The surface this antibody Fv covers is an open face of β-strands, rich in exposed aromatic side chains and bordered by loops that carry charged residues. It belongs to a cold-shock protein from Gammaproteobacteria. Every structure and every effect on binding described here is calculated, with nothing measured at the bench.

The target sequence: MERLTGKVKWFNDAKGLGFIKREEDSDVFVHYKSIACDGHKTLRKGQAVSFCLSDTDFGLQAIEVQIEKEAQLAASVSH

The starting antibody: VH: EVQLVESGGGLVQPGGSLRLSCAASGYTFTNYIIHWVRQAPGKGLEWVGMINPRNGNTRFNPNFKDRFTISADTSKNTAYLQMNSLRAEDTAVYYCATGEGGVASFGYWGQGTLVTVSS VL: DIQMTQSPSSLSASVGDRVTITCKSSQSIEDDDYDRNLLAWYQQKPGKAPKLLIYWADTLESGVPSRFSGSGSGTDFTLTISSLQPEDFATYYCQQSLNGLWTFGQGTKVEIK

The two are predicted to dock like this:
Amino acid sequence: MERLTGKVKWFNDAKGLGFIKREEDSDVFVHYKSIACDGHKTLRKGQAVSFCLSDTDFGLQAIEVQIEKEAQLAASVSH
Amino acid sequence: EVQLVESGGGLVQPGGSLRLSCAASGYTFTNYIIHWVRQAPGKGLEWVGMINPRNGNTRFNPNFKDRFTISADTSKNTAYLQMNSLRAEDTAVYYCATGEGGVASFGYWGQGTLVTVSS
Amino acid sequence: DIQMTQSPSSLSASVGDRVTITCKSSQSIEDDDYDRNLLAWYQQKPGKAPKLLIYWADTLESGVPSRFSGSGSGTDFTLTISSLQPEDFATYYCQQSLNGLWTFGQGTKVEIK
Repeated sequence: MERLTGKVKWFNDAKGLGFIKREEDSDVFVHYKSIACDGHKTLRKGQAVSFCLSDTDFGLQAIEVQIEKEAQLAASVSH
Repeated sequence: EVQLVESGGGLVQPGGSLRLSCAASGYTFTNYIIHWVRQAPGKGLEWVGMINPRNGNTRFNPNFKDRFTISADTSKNTAYLQMNSLRAEDTAVYYCATGEGGVASFGYWGQGTLVTVSS
Repeated sequence: DIQMTQSPSSLSASVGDRVTITCKSSQSIEDDDYDRNLLAWYQQKPGKAPKLLIYWADTLESGVPSRFSGSGSGTDFTLTISSLQPEDFATYYCQQSLNGLWTFGQGTKVEIK
């Protein structure tokens, strides 16, 4: 329901698993099936993402993960 | 950094009760599940149970369900293991442990607290 | 109710040896939802808490030396130390975590000769 933001800490393409780091909170597990895109579901270290949290038997994980635009970050750095 | 510190261990007679504490720091307490694991002298590791501090849900190794309870106080960042009807075979070092969700294993452990059940 | 059996119970080896420890589960511990094996390996030295080495059967925990590796799937899993070092004298435990129940193997004691 509430959308959060973070950056990809690492993602293993072969296994489809990784973590999203948050500025002032714990890292969140992400599985490739939870990436909200139609094509090849993958993430790269450093990508800005938005997501929702799901509480599971093993703890929190990210769902409905969306890759955010990189152009906004590049523009703010150039000034 | 994540830190877990157990306390409350000691000598207790058979049939007695004891409450152990696991004080957590260095992370948002409600983000991680807290587990209790014990180890009798010279023996292997045995999972006792867990609590999800976000919702209070617990699970237990069936061997302990009726004698042990687990609780958490989010205002103190502390989980508790209440042990009742203690037996000599409950003599062990008791650890609390936790880890990031999705890993399903224990990256962070306390130092352990010794419980001795002896007449 | 998933049981974990390690072998051997103990072993002696020399510095530099390749050491292999096995762990068998009584049923598959693959997580159907995420296609991963919920198997971890821990090292424990006398008087100390266990230390996580490997999770998801083959993923090395941060800060763990690369001489440690894990393999296997389903019911059969292996921890390998490629070149045994003096600091690797310890007891090693496997652990499964399928369906929100955690079970350890009985442990394997590795002695340096």

Antibody residues carry HC or LC for the heavy or light chain, numbered sequentially along each; residues without a prefix belong to the target. Each mutant is built on and compared with the parent sequence, meaning the best design so far.

Are HC Y32K and LC D32W predicted to be good or bad for binding?

Result: Neither good nor bad. In CDR-H1, HC Y32 rests against the target's loop residue S26, and the lysine hydrogen-bonds to it instead. HC N31 loses its hold on that serine, while HC G102 gains a backbone hydrogen bond with F58, so gains and losses may cancel. LC position 32, in CDR-L1, only grazes K33 either way. The parent stays.

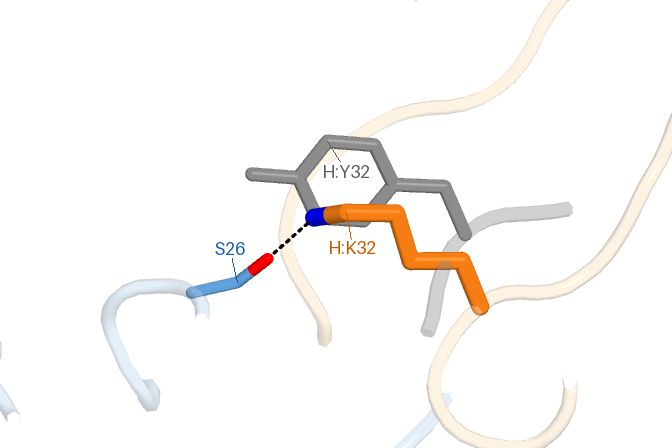
HC Y32K beside target S26, with the old side chain gray, the new one orange and the target's residues blue. Throughout, dashed lines are the polar contacts of just the one model drawn; the text goes by what most predictions agree on, which may be fewer bonds.

Evaluate HC N57K with LC D33Q: is the prediction a better binder, a worse one, or an equivalent?

Result: A better binder, as predicted. HC N57 in CDR-H2 has no lasting contact, whereas the longer, positive lysine forms a salt bridge with the target's D57. In CDR-L1, LC Q33 retains the aspartate's backbone hydrogen bond to K33. The new charge pair is a plausible cause, though neither substitution is tested alone. Both enter the parent sequence.

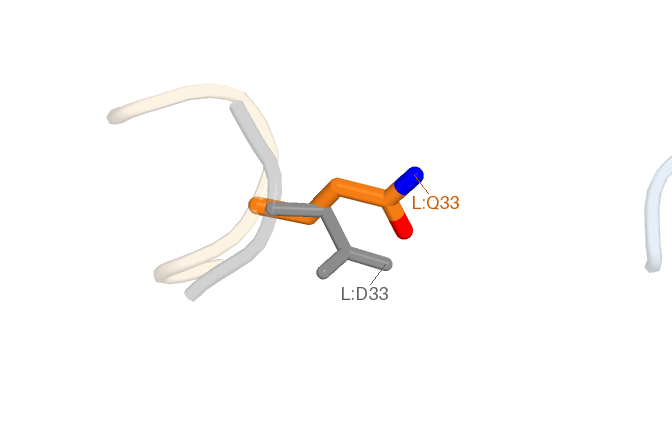
LC D33Q, with no target residue near enough to be drawn.

If the parent sequence acquires HC I33Y and LC T59F, which way does predicted binding move?

Result: Probably nowhere. HC I33 in CDR-H1 lies against F58 and G59; tyrosine keeps those contacts, reaches D57 and hydrogen-bonds to the backbone of T56. In CDR-L2, LC F59 settles against W10, K15 and L17, where threonine only brushed K15. But HC K57 loses its salt bridge and HC R54 its packing on D55, perhaps offsetting the gains. Neither substitution is kept.

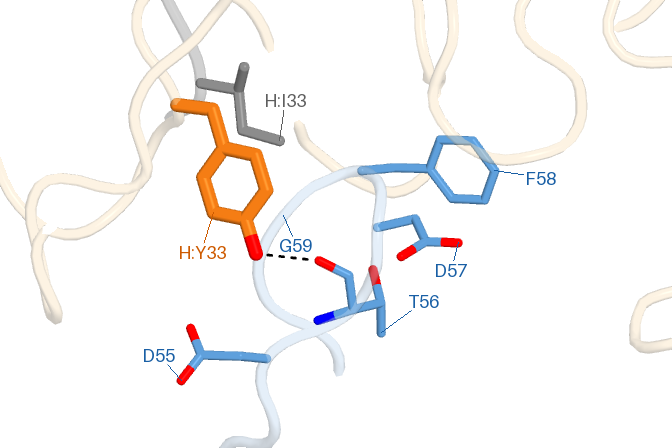
HC I33Y with the target loop from D55 to G59.

Good or bad for modelled binding: LC R36L and LC Y55I?

Result: Neither. LC R36 in CDR-L1 lies against F29, and leucine swaps that for another nonpolar partner, L17. The framework residue LC Y55 scarcely reaches W10, so little seems lost when isoleucine makes no steady contact. The HC G102 backbone bond to F58 appears again, but the parent is unchanged.

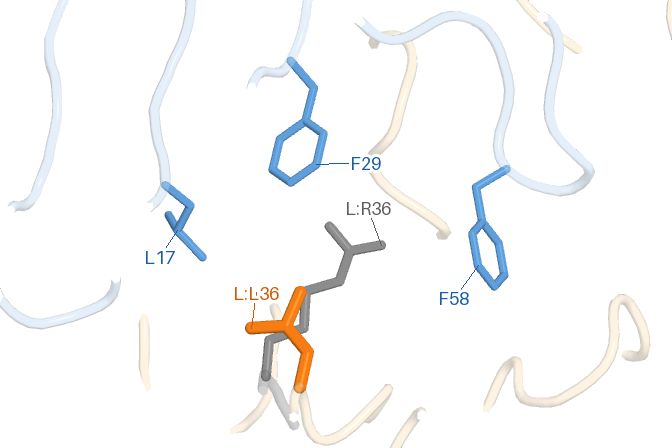
LC R36L near target L17, F29 and F58.

How does a mutant with HC G101L and LC Y55W compare in predicted binding: better, worse or equivalent?

Result: Equivalent. In CDR-H3, leucine meets V28 and L60, where glycine only skimmed the surface, and neighboring HC G102 gains backbone bonds to F58, L60 and Q61. LC W55 spreads over W10, L17, F19 and F29. Yet HC N31, HC V103 and LC R36 lose their packing on S26, F19 and F29, respectively. The bulky newcomers may be replacing contacts as much as adding them, and both are dropped.

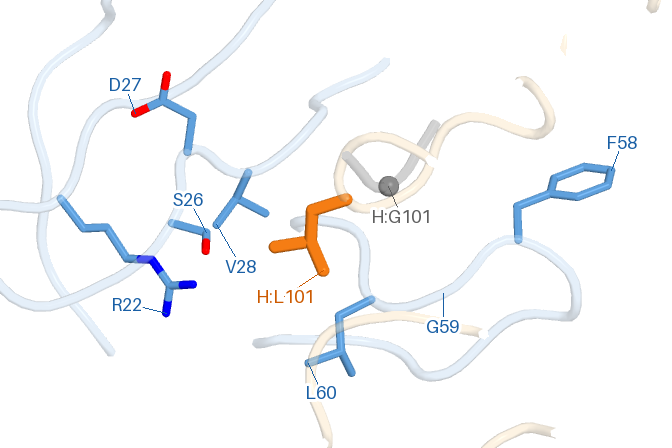
HC G101L among target residues including V28, F58 and L60.

Suppose the parent takes on HC A104V and LC R36Y. Where does computed binding go?

Result: Downward, most likely. HC position 104 in CDR-H3 touches F58 as either alanine or valine. LC Y36 keeps the arginine's contact with F29 and adds L17 and H31. These contacts do not explain the decline; crowding by the branched valine or the rigid ring is only a guess. The parent stands.

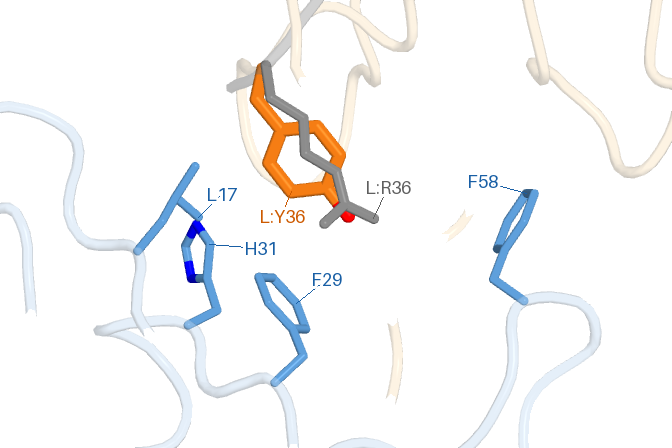
LC R36Y beside target L17, F29, H31 and F58.

Should we expect HC I33K and LC N99T to be good or bad for binding?

Result: Neither, by prediction. HC K33 gives up the isoleucine's packing on F58 and G59 for a salt bridge to D55 and a hydrogen bond to the T56 backbone. LC position 99 in CDR-L3 loses a faint touch on F58. HC G102 bonds to the F58 backbone, but LC W102 leaves that residue and HC K57 loses its salt bridge. This looks like an even trade, and it is not adopted.

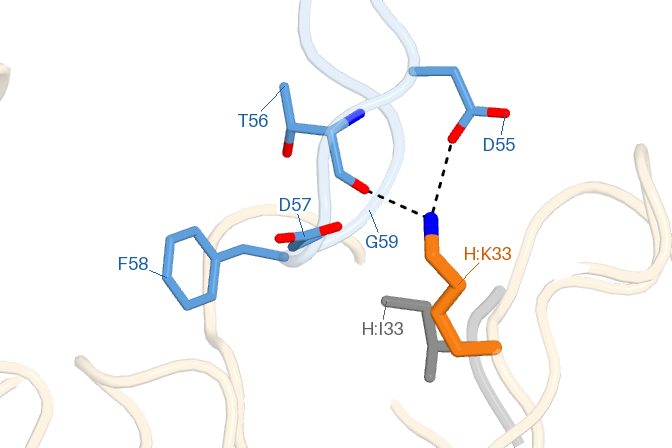
HC I33K facing target D55, T56, D57, F58 and G59.

Weigh HC S105A with LC L98K: a better, worse or equivalent binder in the model?

Result: A better predicted binder. Neither position, in CDR-H3 and CDR-L3 respectively, holds a steady target contact before or after. HC G102 gains its backbone bond with F58, while HC E100 comes off F19 and LC Y34 loses its backbone bond to H31. That HC G102 bond also appears in mutants that do not improve, so the contacts leave the gain unexplained; an indirect effect on loop shape is possible. Both substitutions join the parent.

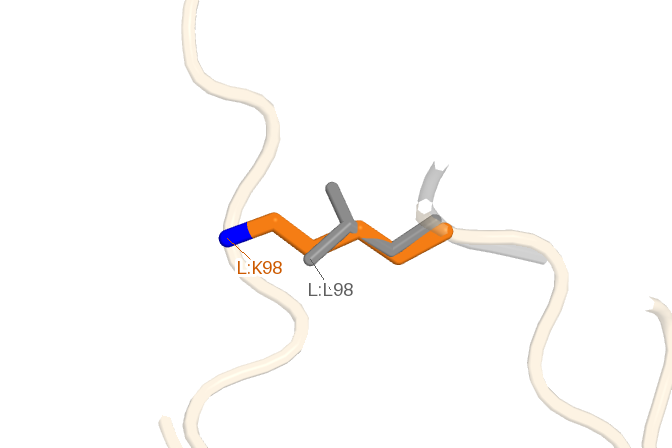
LC L98K, with no target residue close enough to show.

With HC N31S and LC D35G added to the parent, in which direction does predicted binding shift?

Result: It probably stays flat. HC N31 in CDR-H1 hydrogen-bonds to D25 and S26 and leans on S26 and L60; the shorter serine keeps only the bond to D25. Glycine removes the slight contacts of LC D35 in CDR-L1. Next door, LC Y34 regains its backbone bond to H31 and packs against Q61, which may compensate. The parent carries on unchanged.

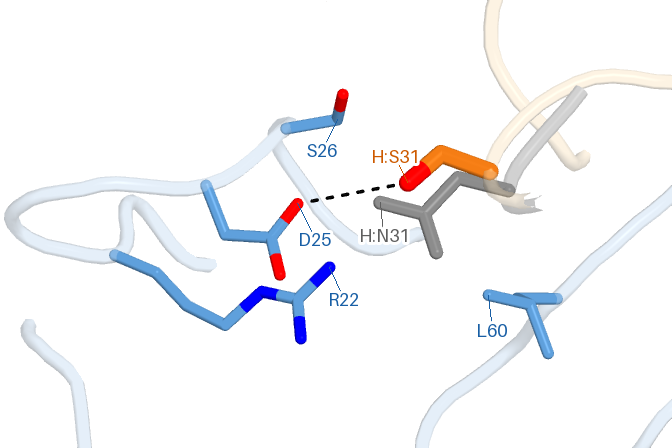
HC N31S near target R22, D25, S26 and L60.

Good or bad for computed binding: LC Y34E and LC Y55H?

Result: Bad. LC Y34 in CDR-L1 rests on H31 and hydrogen-bonds to Q61. Glutamate keeps touching H31 and adds hydrogen bonds there, but loses Q61. LC H55 makes no steady contact, and LC W56 slips off F19 as HC E100 returns to it. Since other mutants tolerate changes at LC position 55, suspicion falls on trading the LC Y34 ring for a charge, which is costly to take out of water. Both are discarded.

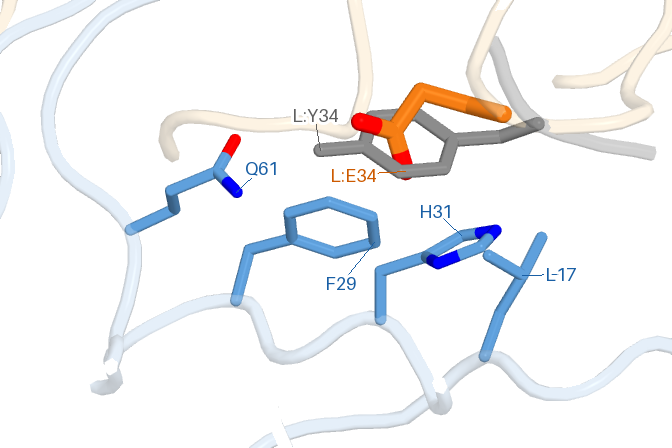
LC Y34E with target L17, F29, H31 and Q61.

Consider HC R59K with HC G101M: is the predicted binder better, worse or equivalent?

Result: Worse. HC R59 in CDR-H2 forms a salt bridge with D57, which the lysine hardly reaches. HC M101 contacts V28 and L60, as leucine does there, and makes a backbone bond with F29. LC Y55 gains F19, but HC N31 lets go of S26. The lost polar contacts may outweigh the new packing, though the blame cannot be divided. Neither substitution goes forward.

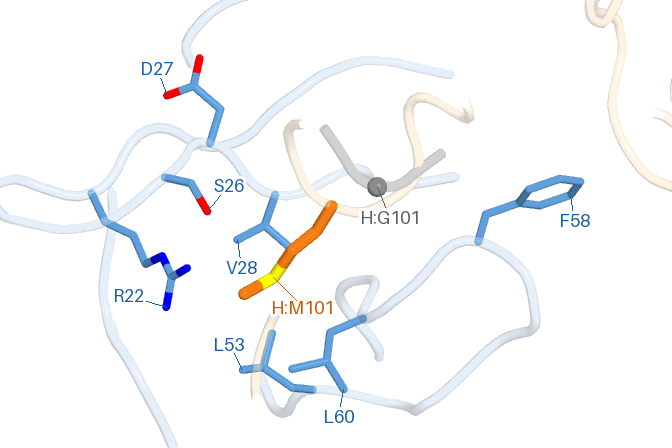
HC G101M among target residues including V28, L53, F58 and L60.

If the parent picks up LC Y55Q and LC S97A, what happens to modelled binding?

Result: Probably no change. In CDR-L3, alanine nestles against F58, which the more polar serine only brushes, while LC Q55 loses the tyrosine's light touch on W10 and F19. HC E100 regains F19, and backbone bonds form to L60 and H31. However, LC W56 comes away from W10 and F19, and LC R36 from L17. The shifts seem to balance, and the parent is retained.

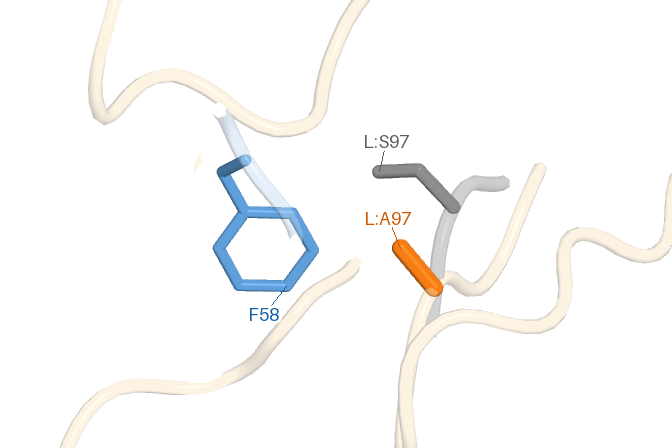
LC S97A next to target F58.

Is the pair HC R59K and LC R36E expected to be good or bad for binding?

Result: Bad, in the model. This time HC K59 keeps the salt bridge to D57. LC E36 reverses a charge and exchanges packing on L17 for a hydrogen bond to H31. The pose shifts: HC V103 moves from F19 to F29, LC W56 leaves W10, and LC D35 pairs with K33. A carboxylate may be poorly suited to this nonpolar patch, but HC R59K now features in two declining mutants and could also be responsible. The parent stays.

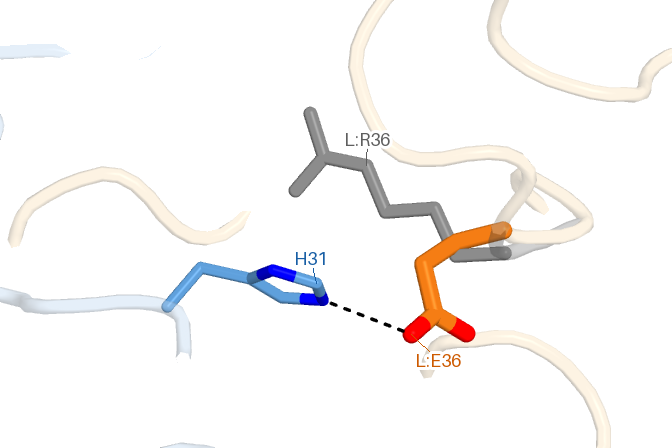
LC R36E near target H31, with the old binder laid onto the new pose.

Evaluate LC S97A with LC G100A: better, worse or equivalent in predicted binding?

Result: Better. In CDR-L3, LC G100 has no steady contact, whereas alanine fits against D57 and F58. LC A97 here only grazes F58, as the serine does, and LC Y34 recovers its backbone bond to H31. The added methyl at LC position 100 may fill a small gap and stiffen the loop. LC S97A brings no gain in its other pairing, which hints at LC G100A without isolating it. Both pass into the parent.

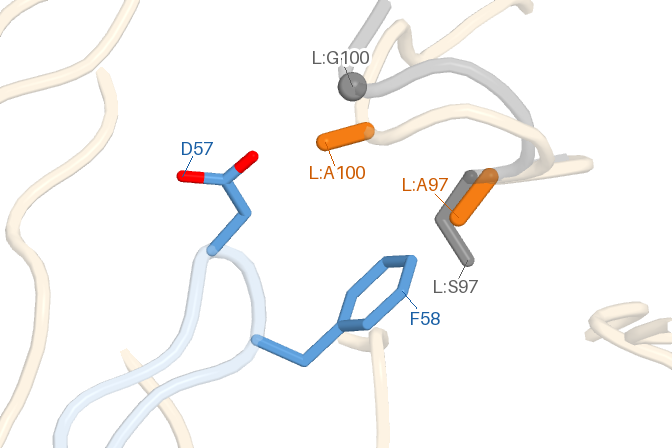
LC G100A and LC S97A beside target D57 and F58.

Imagine the parent acquiring HC N52S and HC R59Y. Which way does predicted binding go?

Result: Most likely down. Both lie in CDR-H2. HC N52 brushes D55 and T56, and serine only D55. HC R59 hardly touches D57 in this parent, while tyrosine both packs against it and hydrogen-bonds to it. HC N55 gains a bond to D55, and LC Y34 packs against Q61. But LC A100 loses D57 and F58, suggesting that these gains come at the expense of CDR-L3. Neither substitution is kept.

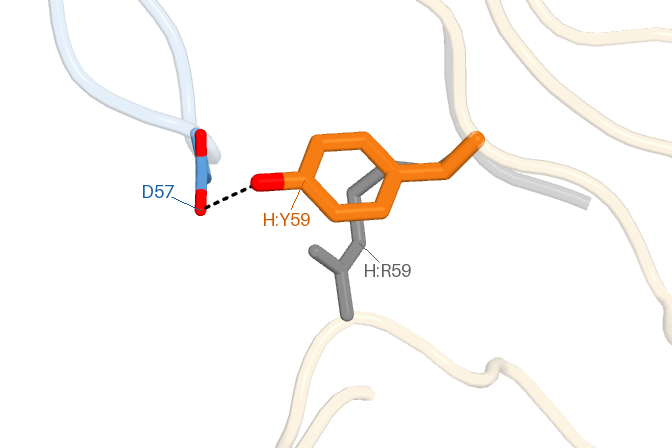
HC R59Y beside target D57.

The best design overall therefore carries HC N57K and HC S105A together with LC D33Q, LC S97A, LC L98K and LC G100A. It is predicted to bind far better than the starting antibody, with moderate confidence in the modelled interface.

Its sequence: VH: EVQLVESGGGLVQPGGSLRLSCAASGYTFTNYIIHWVRQAPGKGLEWVGMINPRNGKTRFNPNFKDRFTISADTSKNTAYLQMNSLRAEDTAVYYCATGEGGVAAFGYWGQGTLVTVSS VL: DIQMTQSPSSLSASVGDRVTITCKSSQSIEDDQYDRNLLAWYQQKPGKAPKLLIYWADTLESGVPSRFSGSGSGTDFTLTISSLQPEDFATYYCQQAKNALWTFGQGTKVEIK

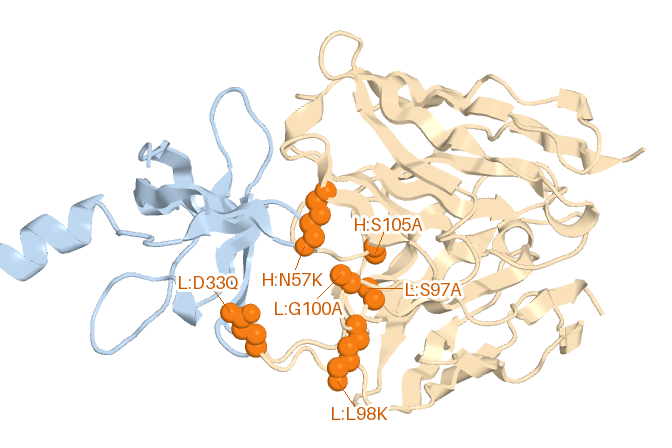
The whole final complex, with the target pale blue, the binder pale orange and side chains that differ from the start as orange spheres.

So what does this target want from a binder? The predictions favor a close, nonpolar fit around its F58, supplied by HC I33, HC A104, LC L38, LC A100 and LC W102, with a backbone hydrogen bond from HC G102. Along the target's acidic loop they favor positive side chains, HC R54 at D55 and HC K57 at D57, while LC D58 answers the basic K15. On the strands they favor broad side chains: LC W56 over L17, F19 and F29, LC R36 against F29, and LC Y34 at H31 and Q61. Small polar residues, HC T28 and HC N31, serve the D25–S26 edge.

With the caution that substitutions come in pairs, the predictions argue against glutamate at LC position 34 or 36, against replacing HC R59, and against combining HC A104V with LC R36Y. Large side chains that add contacts bring no predicted gain here, often because other contacts seem to give way. The favored changes are modest ones that leave the grip on the target's D57 and F58 intact.